Scientist: The target is Early nodulin-like protein 19 from Arabidopsis thaliana: KKYLVGDKKFWNPNINYTLWAQGKHFYVGDWLYFVFYRDQHNILEVNKADYEKCISNRPIRNYTRGAGRDIVPLYETRRYYLLDGRGGCVQGMKLDVLVETPPPPPPFTPPPPAQ

The starting antibody Fv, numbered sequentially along each chain, is: VH: QVQLVQSGAEVKKPGASVKVSCKASGYTFTDLVIHWVRQAPGQGLEWMGRISFRLGIPKYAPRLQDRVTMTRDTSTSTVYMELSSLRSEDTAVYYCARDLWPIDFYWGQGTTVTVSS VL: DVVMTQSPLSLPVTLGQPASISCKSSQSLEDLFGINFLNWFQQRPGQSPRRLIYWASTRDSGVPDRFSGSGSGTDFTLKISRVEAEDVGVYYCMQNFQEPHTFGQGTRLEIK

Structure prediction before any mutation:
């Protein structure tokens, strides 16, 4: 499944991404999609300590490709800590997601016959 | 109500430079992008570039990049576009446009620049 | 650079009748989530341009609902359901999918 981070507000300062993530379940194979004005922001993965302090000079990974439309694929069952390293983190541009193994599909129930 | 107010009309000779200002009045927001777009008489619109107000980072249309410079002054909420080595084909109305992406987009009133010998 | 091609370039319309303007791009303006980075601007005589539509189909604030945008990928349309006298002007499409941003040539709408 693809998620547009922040929905129509995209990746911008002063958006509550914890609230955006509430009620969502992220599974291995899902994608996070980030849209922002190119050069104004980036999307970096950091460890938990750096996430909490908005430290961005030693990221685990930089997902930013330069067009301001970037994907973070969720390949592993773990917690991802993502932030803007261009000053937005302290303005709320950070996102913490827990990625889980997908639940088994529900049993198939065929549709009733047409009358 | 937020407005972009541009500097007044200019008349220049070929080979000179012009510097047009664009001030956000009524409300100042440092996380915006200012575009510059020009329109030659009777012609369409040409994007010249933009500048990130907070970061001061410009990007220029490749056709103009060796002649255009964009700067900003955060203390006065003003951006500037300077076009050098003017030619008669640079005669145009020069617009700034405020982009508080993704929703807000507003144009200044325009500045007429006339380049004549 | 992305080339934006509008048609028609001149559009005479009877008051109260619909109008339709086509815009084609030399490459897709659609991202991975289906967002199309295509804008429509109106420039009334003697005025600065005004944005009507962004994301191909979303009306900007204060734009009358007789204006609508549609299309995706490389083919886009601006429609005016019932043309009014104040709609006279030049209409431009513009892509902001990549830099440099580029405009169509403009479509001049006139009342015949």
């Amino acid at each position: 499944k693809k998620y547009l981070v922040g929905d129509k507000k995209f990746w911008n300062p002063n958006i509550n991404y914890t609230l955006w993530a509430q009620g969502k379940h992220f599974y291995v194979g899902d994608w996070l999609y980030f849209v922002f004005y190119r050069d104004q922001h980036n999307i970096l993965e950091v460890n938990k300590a750096d996430y909490e302090k908005c430290i961005s000079n030693r990221p685990i990974r930089n997902y930013t490709r330069g067009a301001g439309r970037d994907i973070v694929p969720l390949y592993e069952t773990r917690r991802y800590y993502l932030l803007d390293g261009r000053g937005g983190c302290v303005q709320g541009m950070k996102l913490d997601v827990l990625v889980e193994t997908p639940p088994p599909p529900p049993p198939f129930t065929p549709p009733p016959p047409a009358q | 109500q937020v407005q972009l107010v541009q500097s007044g009309a200019e008349v220049k000779k070929p080979g000179a430079s012009v510097k047009v200002s664009c001030k956000a009045s009524g409300y100042t927001f440092t996380d915006l992008v200012i575009h510059w777009v020009r329109q030659a008489p009777g012609q369409g619109l040409e994007w010249m570039g933009r500048i990130s107000f907070r970061l001061g980072i410009p990007k220029y249309a490749p056709r103009l990049q060796d002649r255009v410079t964009m700067t900003r002054d955060t203390s006065t909420s003003t951006v500037y576009m300077e076009l050098s080595s003017l030619r008669s084909e640079d005669t145009a109305v020069y617009y700034c446009a405020r982009d508080l992406w993704p929703i807000d987009f507003y144009w200044g009133q325009g500045t007429t620049v006339t380049v004549s010998s | 650079d992305v080339v934006m091609t509008q048609s028609p370039l001149s559009l005479p319309v009877t008051l109260g009748q619909p109008a339709s303007i086509s815009c084609k791009s030399s490459q897709s303006l659609e991202d991975l989530f289906g967002i199309n980075f295509l804008n429509w601007f109106q420039q009334r005589p003697g005025q600065s341009p005004r944005r009507l539509i962004y994301w191909a189909s979303t009306r900007d604030s204060g734009v009358p609902d007789r204006f609508s945008g549609s299309g995706s990928g490389t083919d886009f349309t601006l429609k005016i359901s019932r043309v009014e006298a104040e709609d006279v002007g030049v209409y431009y499409c513009m892509q902001n999918f990549q830099e440099p941003h580029t405009f169509g040539q403009g479509t001049r709408l006139e009342i015949k």

Colleague: Every structure and binding outcome here is a prediction from a modeled interface, not a measurement.

Scientist: Will the target be bound less tightly after VL E99F?

Colleague: No, about as tightly, by prediction. The CDR-L3 glutamate only grazes target Y37 and R38, and phenylalanine finds no lasting partner. Among shifts elsewhere, the hydrogen bond to target Y37 passes from VH H35 to VH D99. The starting design remains the reference.

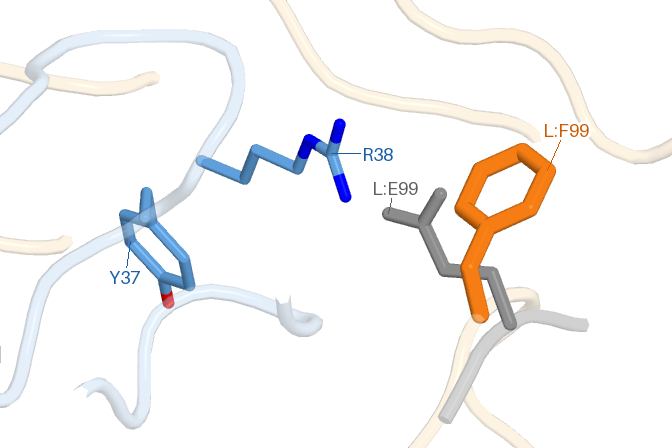
VL E99F beside target Y37 and R38, with the old side chain gray, the new one orange and target residues blue. Dashes in these pictures mark polar contacts in a single prediction; the text follows the consensus of the predictions, so the two can differ.

Scientist: Would VH L32Q/P102D be a stronger or a weaker candidate for binding?

Colleague: Neither; it is modeled as equivalent and left out. VH 32, in CDR-H1, skims target Q40 either way. In CDR-H3, proline rests against target F10, while aspartate only brushes F10 and K8. Hydrogen bonds around target Q40 also rearrange, so gains and losses may cancel.

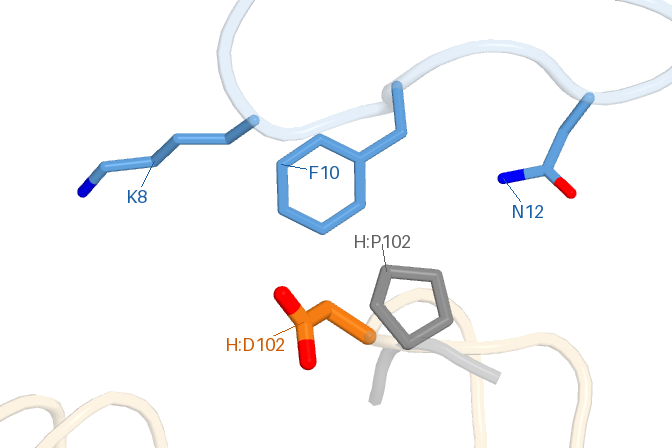
VH P102D with target K8, F10 and N12.

Scientist: Does VL F37W show enhanced affinity over the reference?

Colleague: Yes, predicted affinity is enhanced. This CDR-L1 phenylalanine lies against target R69, whereas tryptophan reaches target F10 and V35. Its larger ring probably shields more of that hydrophobic patch from water. This variant becomes the reference.

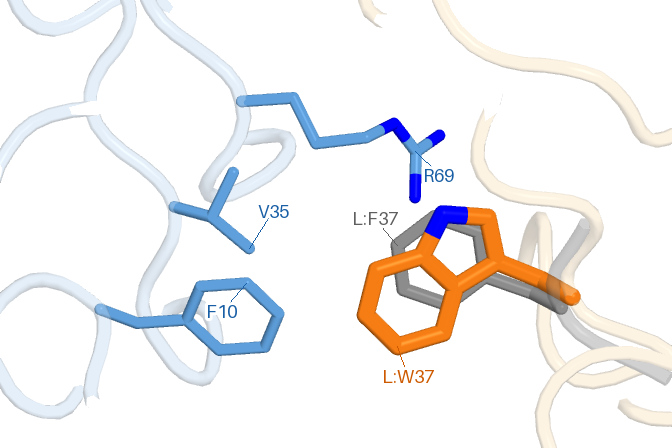
VL F37W with target F10, V35 and R69.

Scientist: Rate VH L55F/W101H: helps, hurts, or neutral?

Colleague: It hurts predicted binding, and neither mutation is kept. In CDR-H3, W101 spreads across target F10, N12, V35, F36 and Y37. The smaller, more polar histidine instead meets target I15 and hydrogen-bonds to the backbone of target P13. In CDR-H2, F55 keeps target Q40 and adds R86. Uncovering the hydrophobic patch is a plausible cost, though the pair cannot be separated.

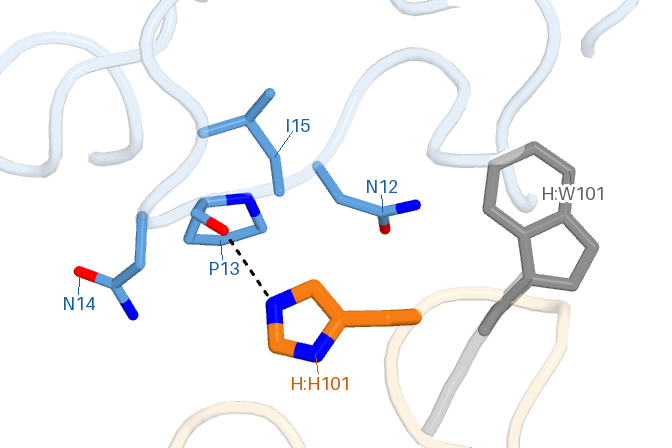
VH W101H with target N12, P13, N14 and I15, the old binder overlaid on the new pose.

Scientist: Does VL N96S bind more tightly or more loosely than the reference?

Colleague: Neither; it is expected to bind about as well. The CDR-L3 asparagine has only glancing contact with target R38 and R69, and serine still skims R69, so little seems to be at stake. The reference stands.

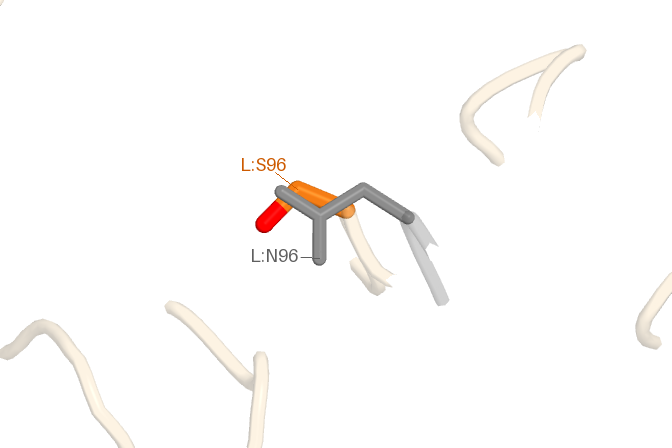
VL N96S, with no target residue near enough to draw.

Scientist: Will the target be bound less tightly after VL I35E?

Colleague: Yes, far less tightly in the prediction. The CDR-L1 isoleucine sits against target F10, and glutamate holds no stable contact. VH P102 and VL W37 lose that ring too, and VH W101 loses target F36. A charge that prefers water probably unsettles the whole hydrophobic cluster. Isoleucine stays.

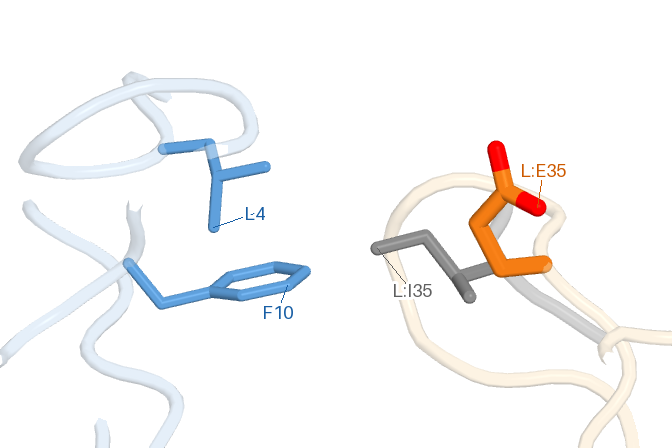
VL I35E with target L4 and F10.

Scientist: Would VH S52G/VL E99F be a stronger or a weaker candidate?

Colleague: Slightly stronger, as modeled, so it becomes the reference. Serine and glycine in CDR-H2 both just graze target Q40. VL E99 has a salt bridge to target R38 in this background, which phenylalanine gives up. Meanwhile VH L55 gains target R86, and VH D99 takes over the bond to target Y37 from VH H35. The contacts don't clearly explain the gain, and neither mutation is isolated in this background.

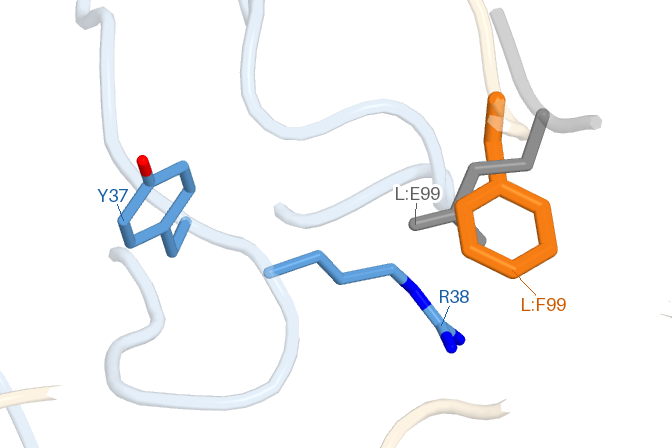
VL E99F with target Y37 and R38.

Scientist: Does VH F53T/D99E/W101N/P102F show enhanced affinity over the reference?

Colleague: Yes, computed affinity is enhanced, and all four carry forward. In CDR-H3, F102 takes over target F10, V35, F36 and Y37 from the old tryptophan, while N101 stays against target N12. VH E99 keeps the hydrogen bond to target Y37. In CDR-H2, where F53 had no firm contact, the T53 backbone bonds to target Q40, as do the backbones of VH T30 and L32. Moving the aromatic ring along by one residue may seat the loops better, but the credit belongs to the set.

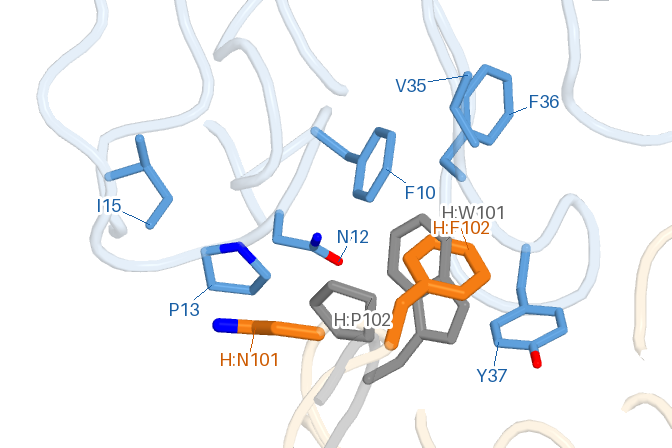
VH W101N/P102F with target F10, N12, P13, I15, V35, F36 and Y37.

Scientist: Rate VH L32A/L55F/P58A/I103R: helps, hurts, or neutral?

Colleague: It hurts modeled binding, so the set is dropped. VH 32 keeps its backbone bond to target Q40, VH 55 stays on target R86, and VH 58 in CDR-H2 remains out of contact. In CDR-H3, residue 103 goes from brushing target K8 to brushing K8 and K9. VH R54 does slip from target H41 and R86 to G87, but the contacts identify no single culprit.

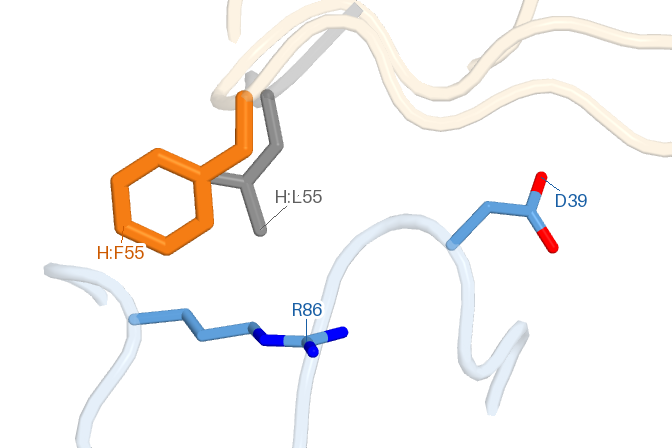
VH L55F with target D39 and R86.

Scientist: On this reference, does VL N96S bind more tightly or more loosely?

Colleague: Neither; predicted binding is again about the same, and asparagine stays. Both residues only skim target R69. VL W37 loses its contact with that arginine, apparently at little cost.

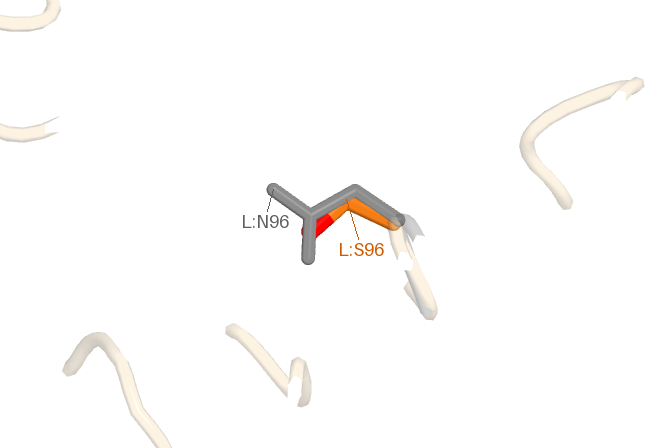
VL N96S, with no target residue within drawing distance.

Scientist: Will the target be bound less tightly after VH E99V/VL W37D?

Colleague: Yes, less tightly, by prediction. Valine still touches target Y37 but cannot hydrogen-bond through its side chain, and VH H35 takes up that role. Tryptophan covers target F10, V35 and R69, whereas aspartate hardly reaches R69 despite their opposite charges. Lost hydrophobic cover is a likely cause, though either mutation could contribute. Neither is kept.

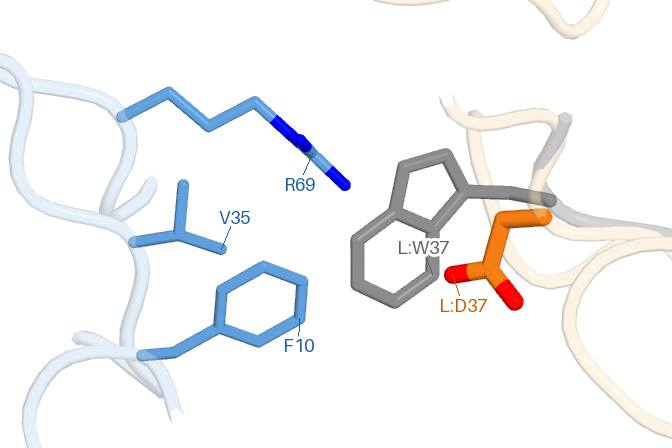
VL W37D with target F10, V35 and R69.

Scientist: Would VL L32F be a stronger or a weaker candidate?

Colleague: Neither; the prediction puts them level. This CDR-L1 leucine leans on target Y33, while phenylalanine lies against target K2 and W31 and bonds to K2 through its own backbone. That looks like an even trade, and leucine stays.

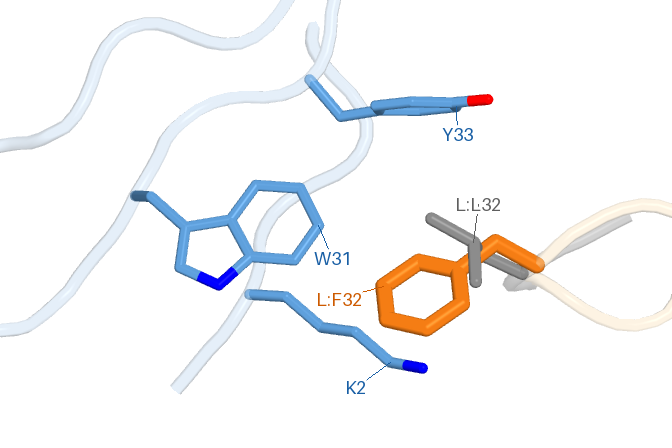
VL L32F with target K2, W31 and Y33.

Scientist: Does VH I103R alone show enhanced affinity over the reference?

Colleague: Yes, predicted affinity is slightly enhanced, making this the reference. Isoleucine scarcely reaches target K8, while arginine hydrogen-bonds to its backbone. A long donor can reach a backbone carbonyl even on a positively charged residue, which may explain the small gain. That bond is absent in the earlier combination containing this mutation.

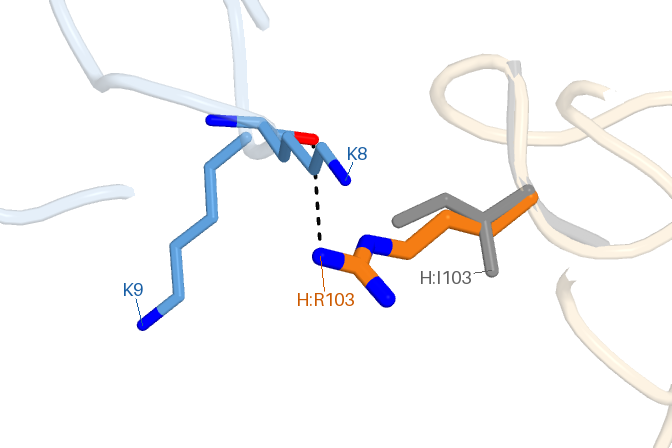
VH I103R with target K8 and K9.

Scientist: Rate VH R54W: helps, hurts, or neutral?

Colleague: It hurts predicted binding slightly, so arginine stays. In CDR-H2, it lies along target H41 and R86 and hydrogen-bonds to target Q91. Tryptophan spreads over target P13, Q40, H41, G87, G88 and Q91 and bonds to the target R86 backbone. Although other bonds form, VH 54 and D31 lose theirs to target Q91, and VH T30 and L32 lose theirs to target Q40. The broader contact may not repay disturbing that polar network.

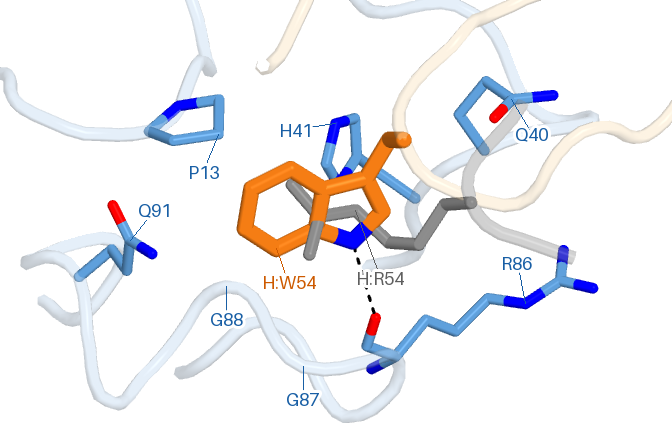
VH R54W with target P13, Q40, H41, R86, G87, G88 and Q91.

Scientist: Does VH L32S/T53L/E99I/N101H bind more tightly or more loosely than the reference?

Colleague: Far more loosely, as computed, and none of it is kept. VH 32 and 53 retain their backbone bonds to target Q40, and H101 adds a bond to target N12. But VH I99 loses the hydrogen bond and most of the contact with target Y37. VH R50 also comes close to the like-charged target R38, and VH D31 loses target P13 and Q91. These costs may add up, with no one mutation shown to be responsible.

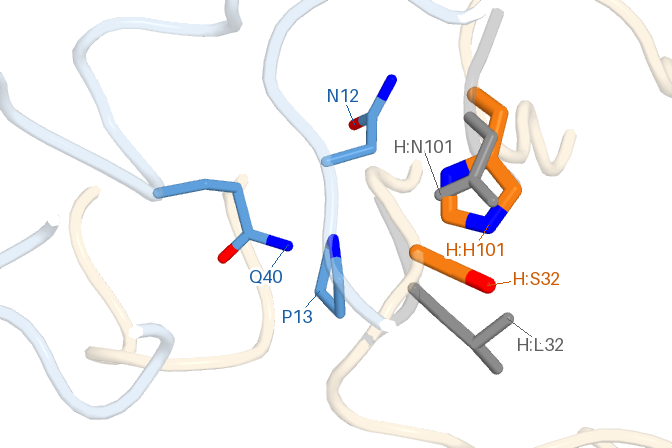
VH L32S/N101H with target N12, P13 and Q40.

Scientist: Will the target be bound less tightly after VH E99D?

Colleague: No, about as tightly in the prediction. The shorter acid still touches and hydrogen-bonds to target Y37, suggesting that either length serves. VH R103 loses its bond to the target K8 backbone, so that bond is probably worth little. The reference is unchanged.

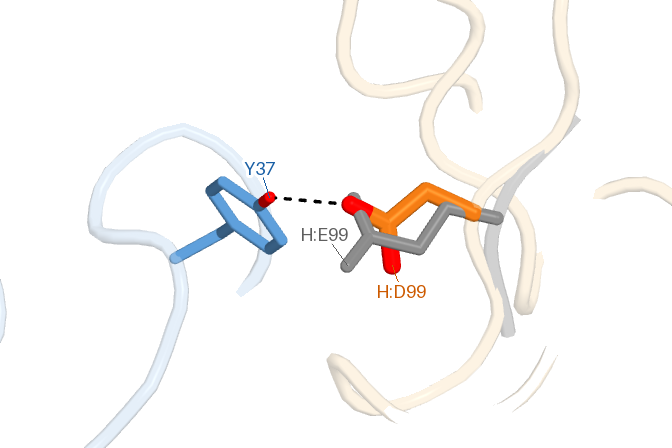
VH E99D with target Y37.

Scientist: Which variant ranks highest overall?

Colleague: The one with VH S52G/F53T/D99E/W101N/P102F/I103R and VL F37W/E99F. It is predicted to bind far better than the start, with a confidently modeled interface. Its sequence is: VH: QVQLVQSGAEVKKPGASVKVSCKASGYTFTDLVIHWVRQAPGQGLEWMGRIGTRLGIPKYAPRLQDRVTMTRDTSTSTVYMELSSLRSEDTAVYYCARELNFRDFYWGQGTTVTVSS VL: DVVMTQSPLSLPVTLGQPASISCKSSQSLEDLFGINWLNWFQQRPGQSPRRLIYWASTRDSGVPDRFSGSGSGTDFTLKISRVEAEDVGVYYCMQNFQFPHTFGQGTRLEIK

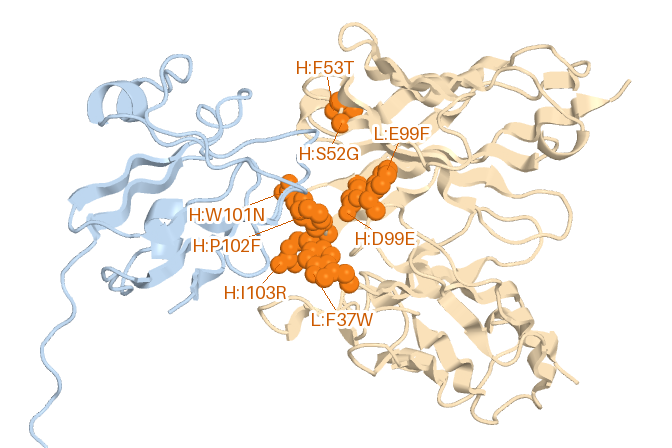
The whole final complex, with the target pale blue, the binder pale orange and side chains that differ from the start as orange spheres.

Scientist: What does this target want from a binder?

Colleague: The predictions favor hydrophobic cover over target F10, V35, F36 and Y37: isoleucine at VL 35, tryptophan at VL 37 and a hydrophobic aromatic ring in CDR-H3, here VH F102 beside N101. VL W55 also meets target F10, and VL F33 covers target K2, Y3, L4 and Y33, though neither is varied.

Around that patch, they favor polar partners: either acid at VH 99 for target Y37, arginine at VH 54 for target Q91 and, modestly, arginine at VH 103 for the target K8 backbone. VH R50 pairs with target D39, and the backbones of CDR-H1 and CDR-H2 hold target Q40.

They disfavor an acid at VL 35 and probably at VL 37, as well as combinations that uncover the patch or put a nonpolar residue at VH 99. Bulk alone earns no predicted benefit: phenylalanine at VL 32 changes little, and tryptophan at VH 54 touches more of the target yet fares slightly worse.